Biochemist: The target is a DUF971 domain-containing protein from an Ignavibacteria bacterium, possibly just one domain of it. The site mixes nonpolar side chains with charged ones and exposed backbone. How does a minibinder cover the greasy parts without stranding the polar groups?

Target: MAPIQIKIKEKKYLYIKWQDSTESSVRLTSLRRICPCAMCSEERLKQGKDYIPIYNDDQVAVLNVKMVGYYGINVHWKDGHKLGIYEYDLLRRIAEQQR

Starting binder: GDERRRFYEAFDIFYYFMKKIFKILLEEEELEPKKRGKHRKGHKHKKKKITEKLIKLQEILLKFQELHQKHGPDIVEID

Predicted complex (target, then binder):
């Protein structure tokens, strides 16, 4: 199930409208916390589950979003992180957890 | 057409293997610190090298998509 519309709203949310007209909204802080790129994955292992990240503005600002195959989106963060590929199922799950 | 379908079929294969390799390497990183802590504490450089390989795998995948898929419909809006 692919998106038909993607927006960054209020510099705080990743908004997605899906092909079935359902909508998802993910806080950018949550999106960054779950970033699946290698650097973020290693940082989570290094810090453990007790660590609560405090992000500066650049770490949660989105410069660009690109589609990746039929699987997900690649997000380019202002701080230079640009390798994370967020699958559509992951995005839906995170959005549901925030409701 | 047929070329577009073959591209996505090749991309699917690369993406599938990239995910498998990423998961295997990341899981080895998790297990190695816990199982070998006493005798392996001096091996931080080994852990860092694995992460660098994962970064390169992700770069290759994204570059492959860029070279073979110019632009899909632009449904993304960023202020």
């Amino acid at each position: 199930m692919a998106p038909i519309q993607i927006k960054i709203k209020e510099k705080k949310y990743l908004y997605i409208k899906w092909q079935d007209s359902t909508e998802s909204s993910v806080r950018l802080t949550s999106l960054r916390r779950i970033c699946p790129c290698a650097m973020c994955s290693e940082e989570r292992l290094k810090q453990g589950k007790d660590y609560i990240p405090i992000y500066n503005d650049d770490q949660v600002a989105v410069l660009n979003v690109k589609m990746v195959g039929y699987y997900g989106i690649n997000v380019h963060w202002k701080d230079g992180h640009k390798l994370g590929i967020y699958e559509y199922d992951l995005l839906r799950r995170i959005a549901e957890q925030q409701r | 057409g047929d070329e577009r379908r073959r591209f996505y079929e090749a991309f699917d294969i690369f993406y599938y293997f990239m995910k498998k390799i990423f998961k295997i390497l990341l899981e080895e990183e998790e297990l190695e610190p816990k199982k070998r802590g006493k005798h392996r504490k001096g091996h931080k450089h080994k852990k860092k090298k694995i992460t660098e390989k994962l970064i390169k795998l992700q770069e290759i995948l994204l570059k492959f998509q860029e070279l073979h898929q110019k632009h899909g419909p632009d449904i993304v809006e960023i202020d």

Structural biologist: It starts with two helices and a tail loop against the target. Every structure here, and every rise, fall or tie in binding, is a computational estimate. Each trial modifies the template, meaning the best design so far.

Biochemist: Trial 1 makes F22N, L26K, E30D and Q58L. In the first helix, F22 touches target A38, L26 touches S41 and L45, and E30 touches L45. Q58, in the second, hydrogen-bonds to the target's A38 backbone.

Structural biologist: Computed binding goes down, and no reliable pose emerges. Losing two hydrophobic side chains and a hydrogen-bonding amide could each contribute.

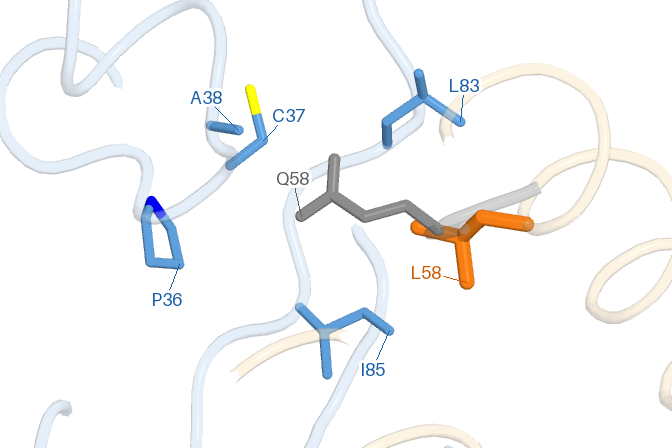
Q58L near target C37, A38 and L83, with the old side chain gray, the new one orange and target residues blue. Each close-up shows one of several predicted models, with close polar atoms joined by dashes; the text follows the consensus of the predictions, so the two can differ.

Biochemist: Trial 2 combines K19E, E30D, Q58I and E59I. K19 forms a salt bridge with target E87, and E59 rests on target L83.

Structural biologist: Down goes computed binding, with the binder's placement uncertain. K19E would confront E87 with another acid, and isoleucine cannot make the Q58 hydrogen bond, but neither is tested alone.

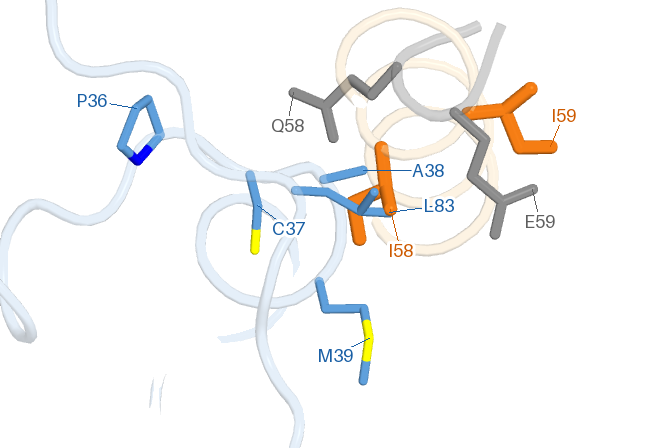
Q58I and E59I, laid onto the earlier design's pose, near target A38, M39 and L83.

Biochemist: Trial 3 tries K19R, L26N, E59K and I78M. In the tail, I78 contacts target I8.

Structural biologist: Computed binding falls, leaving no trustworthy contacts to read. Arginine keeps the charge at 19, so the polar replacement for L26 is perhaps a likelier suspect.

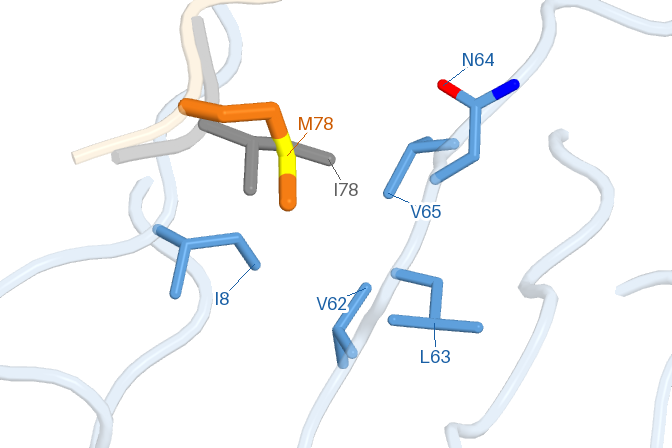
I78M near target I8, V62 and V65.

Biochemist: Trial 4 is T51L alone. This second-helix threonine touches target A38 and hydrogen-bonds to E42.

Structural biologist: It lowers computed binding, and the pose is unresolved. Leucine has no hydroxyl to offer E42, which may matter in this template.

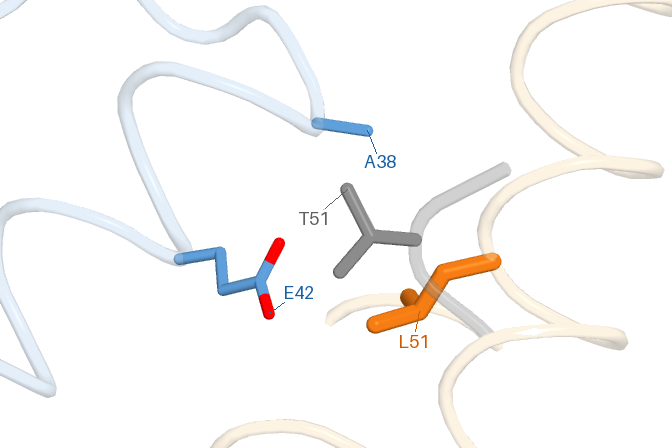
T51L beside target A38 and E42.

Biochemist: Trial 5 brings T51I, L62R, V76I and I78V. L62 sits against target N74, L83 and I85, and V76 against I6 and V65.

Structural biologist: Computed binding drops, without a dependable pose. Arginine would put a charge on a largely nonpolar patch, one possible cause among several.

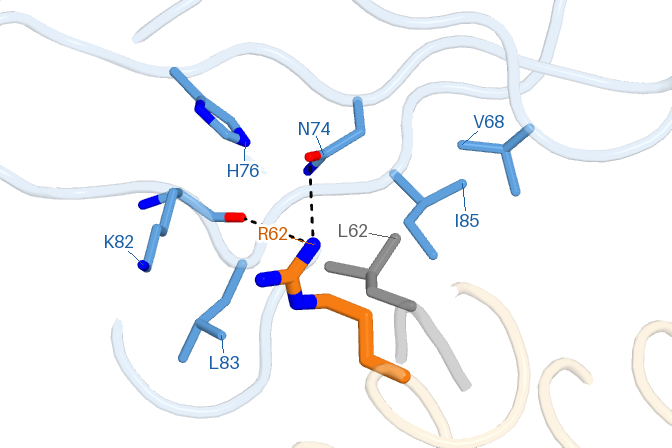
L62R near target N74, L83 and I85.

Biochemist: Trial 6 has E29F, I75M and I78M. E29 touches target L45, close to the like charge of E42. I75 contacts target P3 through I6 and M67, and pairs its backbone with I6.

Structural biologist: The result is lower computed binding. With no credible pose, the cause stays open.

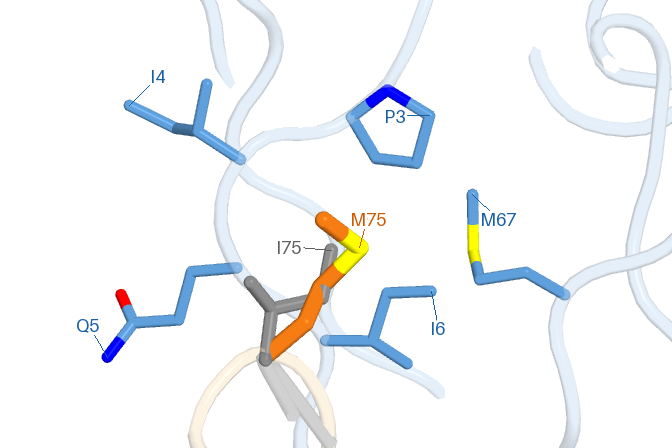
I75M near target P3, I4, Q5, I6 and M67.

Biochemist: Trial 7 makes Y8H, F11L, T51R and I75V. Y8 leans on target Y70, and F11 on G69 and Y71.

Structural biologist: Computed binding declines, and the binder cannot be placed with confidence. Shrinking two aromatic side chains may leave the target's tyrosines less well covered.

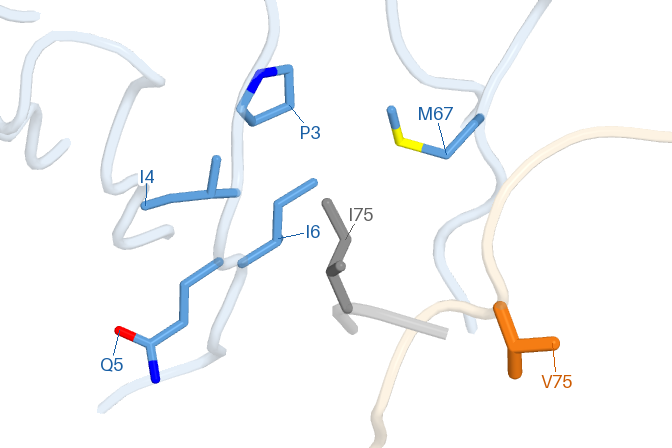
I75V, laid onto the earlier design's pose, near target P3, I6 and M67.

Biochemist: Trial 8 combines E29L, I50L, L61M and L62I. E29 still sits near target E42, and L62 on L83 and I85. I50 has no steady partner, while L61 only grazes target I85.

Structural biologist: Computed binding goes up, making this the template. L29 packs against target E42 and L45, M61 reaches I85, and I62 keeps the leucine's partners. L50 stays free, and I55 loses target L83. Relieving the repulsion and covering I85 are both plausible reasons.

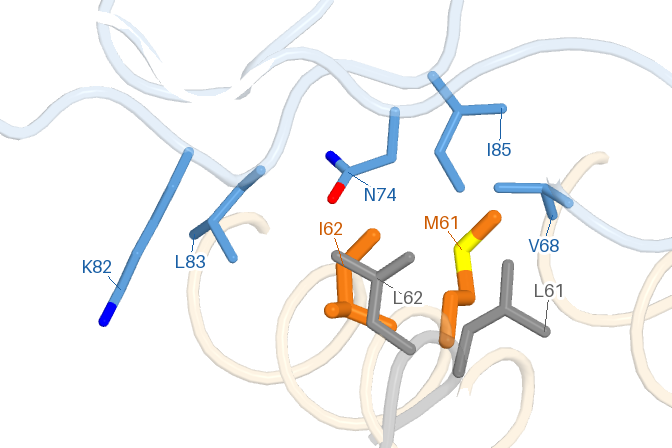
L62I and L61M near target N74, L83 and I85.

Biochemist: Trial 9 is just T51G. The threonine now rests against target E42.

Structural biologist: Computed binding goes down sharply, and no convincing pose remains. Glycine removes the side chain and tends to destabilize helices, so packing or helix stability may suffer.

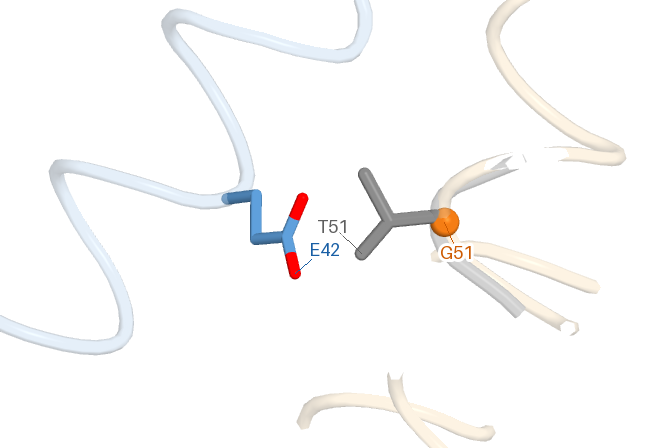
T51G beside target E42.

Biochemist: Trial 10 pairs P33I with Q65L. P33, in the first helix, has no lasting contact. Q65, in the second, touches target V68.

Structural biologist: There is a large rise in computed binding, and both enter the template. I33 meets target L45 and K46. L65 spreads across V68, G69, Y71 and I85, with a backbone hydrogen bond to G69. Both probably bury more nonpolar surface, and removing proline may also steady the helix.

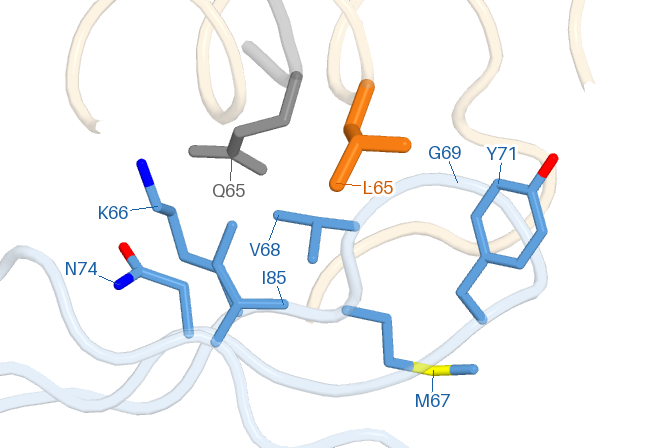
Q65L among target V68, G69, Y71 and I85.

Biochemist: Trial 11 is E66K. The binder's E66 forms a salt bridge with the target's K66.

Structural biologist: Computed binding holds about level, so the template stays. The new lysine trades the bridge for contact with target V68. The ion pair apparently adds little, as is common for exposed ones.

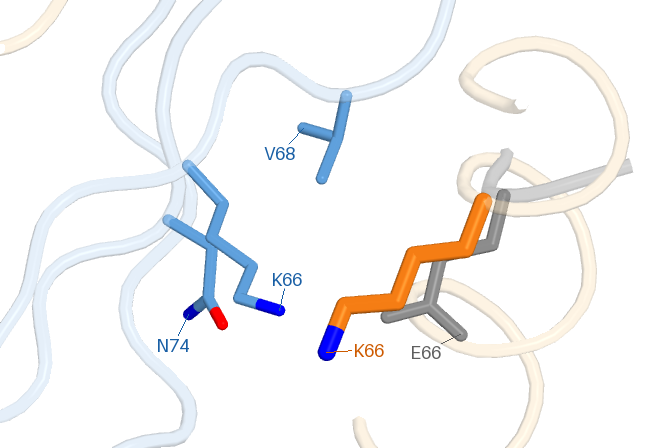
Binder E66K near target K66, V68 and N74.

Biochemist: Trial 12 makes T51L, E66S and G72L. T51 hydrogen-bonds to target E42, E66 has its salt bridge, and G72, in the tail loop, has no regular partner.

Structural biologist: Computed binding rises, and all three are carried forward. L51 contacts target A38 and E42, S66 has no steady contact, and L72 covers G69 and Y70. Binder F11 and D12 gain backbone hydrogen bonds to target Y71, though L65 loses V68, I85 and its bond to G69. T51L alone lowered computed binding earlier, so either its surroundings now suit it or its companions outweigh its cost.

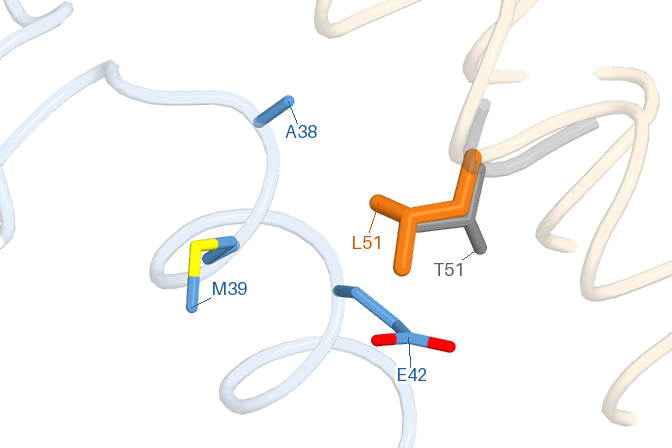
T51L near target A38, M39 and E42.

Biochemist: Trial 13 tries L26R, L51K, L72R and I78V. The leucines cover target S41 and L45, A38 and E42, and G69 and Y70, respectively. I78 touches target I8 and V65.

Structural biologist: This sends computed binding down. R26 only brushes its partners, R72 has none, and binder F22, L29 and I75 each lose a contact. K51 forms a salt bridge with target E42, and V78 adds V62 and N64, but those gains seemingly cannot repay the lost packing.

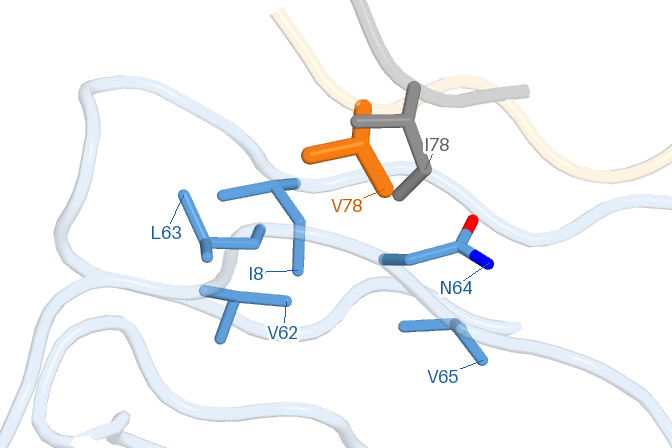
I78V near target I8, V62, N64 and V65.

Biochemist: Trial 14 combines E59K, I62L and I75V. E59 touches target L83, I62 touches N74, L83 and I85, and I75 lies along P3 through I6.

Structural biologist: Computed binding is essentially unchanged, and the template stands. All three keep their partners, and V75 retains the backbone bond to target I6. That suggests tolerance for similar hydrophobic side chains at 62 and 75, and for either charge at 59.

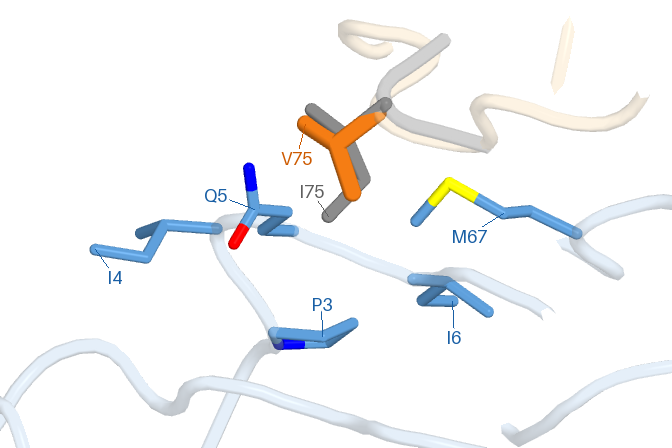
I75V along target P3, I4, Q5, I6 and M67.

Biochemist: Trial 15 is H68Q. This second-helix histidine lies against target G69, Y70 and Y71.

Structural biologist: Up goes computed binding, and Q68 joins the template. It gives up target Y71, keeps G69 and Y70, and hydrogen-bonds to the Y70 backbone, while binder L65 regains target V68. The flexible amide probably suits that exposed backbone better than a ring does.

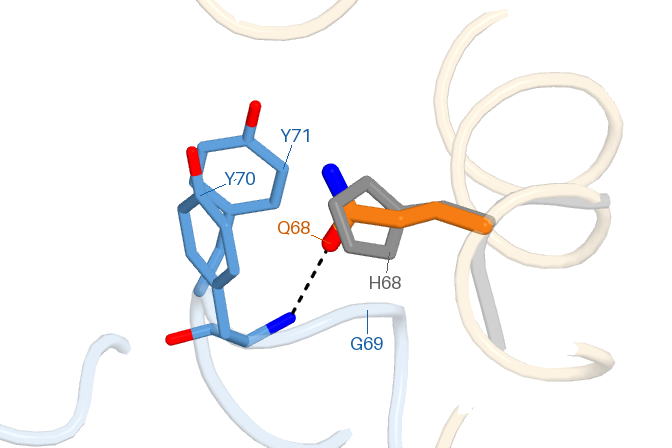
H68Q beside target G69, Y70 and Y71.

Biochemist: Trial 16 brings Y15M, K19L, L65M and L72Y. Y15 touches target Y71 and hydrogen-bonds to E87, which also pairs with K19. L65 covers target V68 and Y71, and L72 covers G69 and Y70.

Structural biologist: Computed binding falls steeply. M15 and L19 touch target Y71, but neither engages E87. M65 shifts to target K66, V68 and N74, while Y72 keeps the leucine's partners. Binder F11 loses Y71, and D12 loses its bond to Y70. Stranding E87 and disturbing the tyrosine contacts are likely causes, though they cannot be separated.

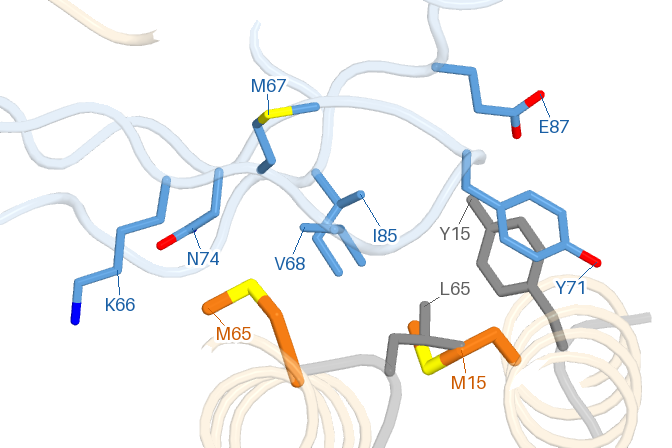
L65M and Y15M near target V68, Y71, N74 and E87.

Biochemist: Trial 17 makes A10I, L26M and I75L. A10 has no steady contact, L26 meets target S41 and L45, and I75 runs along P3 through I6 and M67.

Structural biologist: Computed binding barely moves, so none is kept. I10 finds no partner, and M26 keeps both of the leucine's. L75 holds the backbone bond to target I6 with less packing, and L29 loses target L45. Staying hydrophobic at 26 and 75 may be enough.

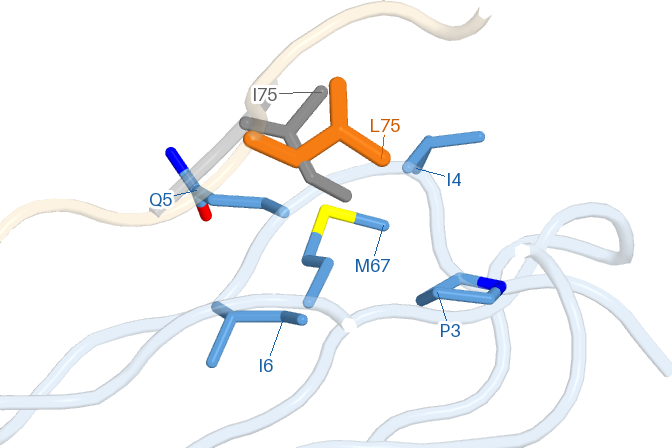
I75L near target P3, I4, I6 and M67.

Biochemist: Which design is best overall?

Structural biologist: The template from trial 15, carrying E29L, P33I, I50L, T51L, L61M, L62I, Q65L, E66S, H68Q and G72L. Its computed binding is far above the start, and its interface is confidently predicted.

Final binder: GDERRRFYEAFDIFYYFMKKIFKILLEELELEIKKRGKHRKGHKHKKKKLLEKLIKLQEIMIKFLSLQQKHLPDIVEID

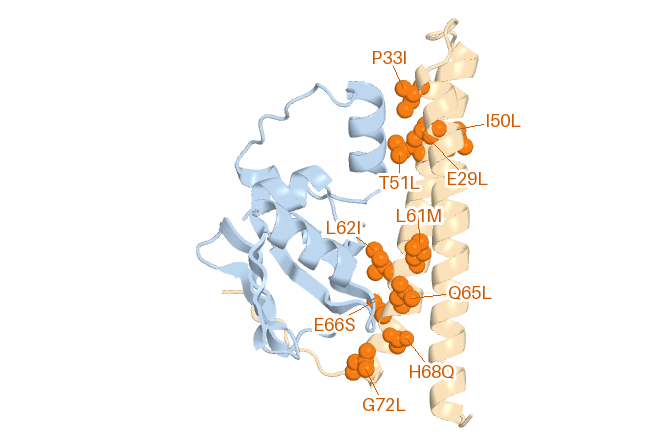
The final complex, with the target pale blue, the binder pale orange and side chains that differ from the start as orange spheres.

Biochemist: So what does this target want?

Structural biologist: The predictions favor hydrophobic side chains at binder 22, 26, 29, 33 and 51, along the target helix from A38 to K46. They also favor them at 61 and 62 over target L83 and I85, and at 65 and 72 around V68 to Y71, where the best design also keeps aromatic Y8 and F11. Its tail pairs backbone with target I6, using nonpolar residues at 75, 76 and 78.

Polar groups are favored where they have definite partners: binder Y15 and K19 at target E87, D12 at the tyrosines, and Q58 and Q68 at exposed backbone. The salt bridge from binder 66 looks dispensable. Avoid glycine at 51, charges in place of the packing leucines, and leaving target E87 unpartnered. Most of this comes from grouped substitutions, so the evidence for individual positions is clearest at 51, 66 and 68.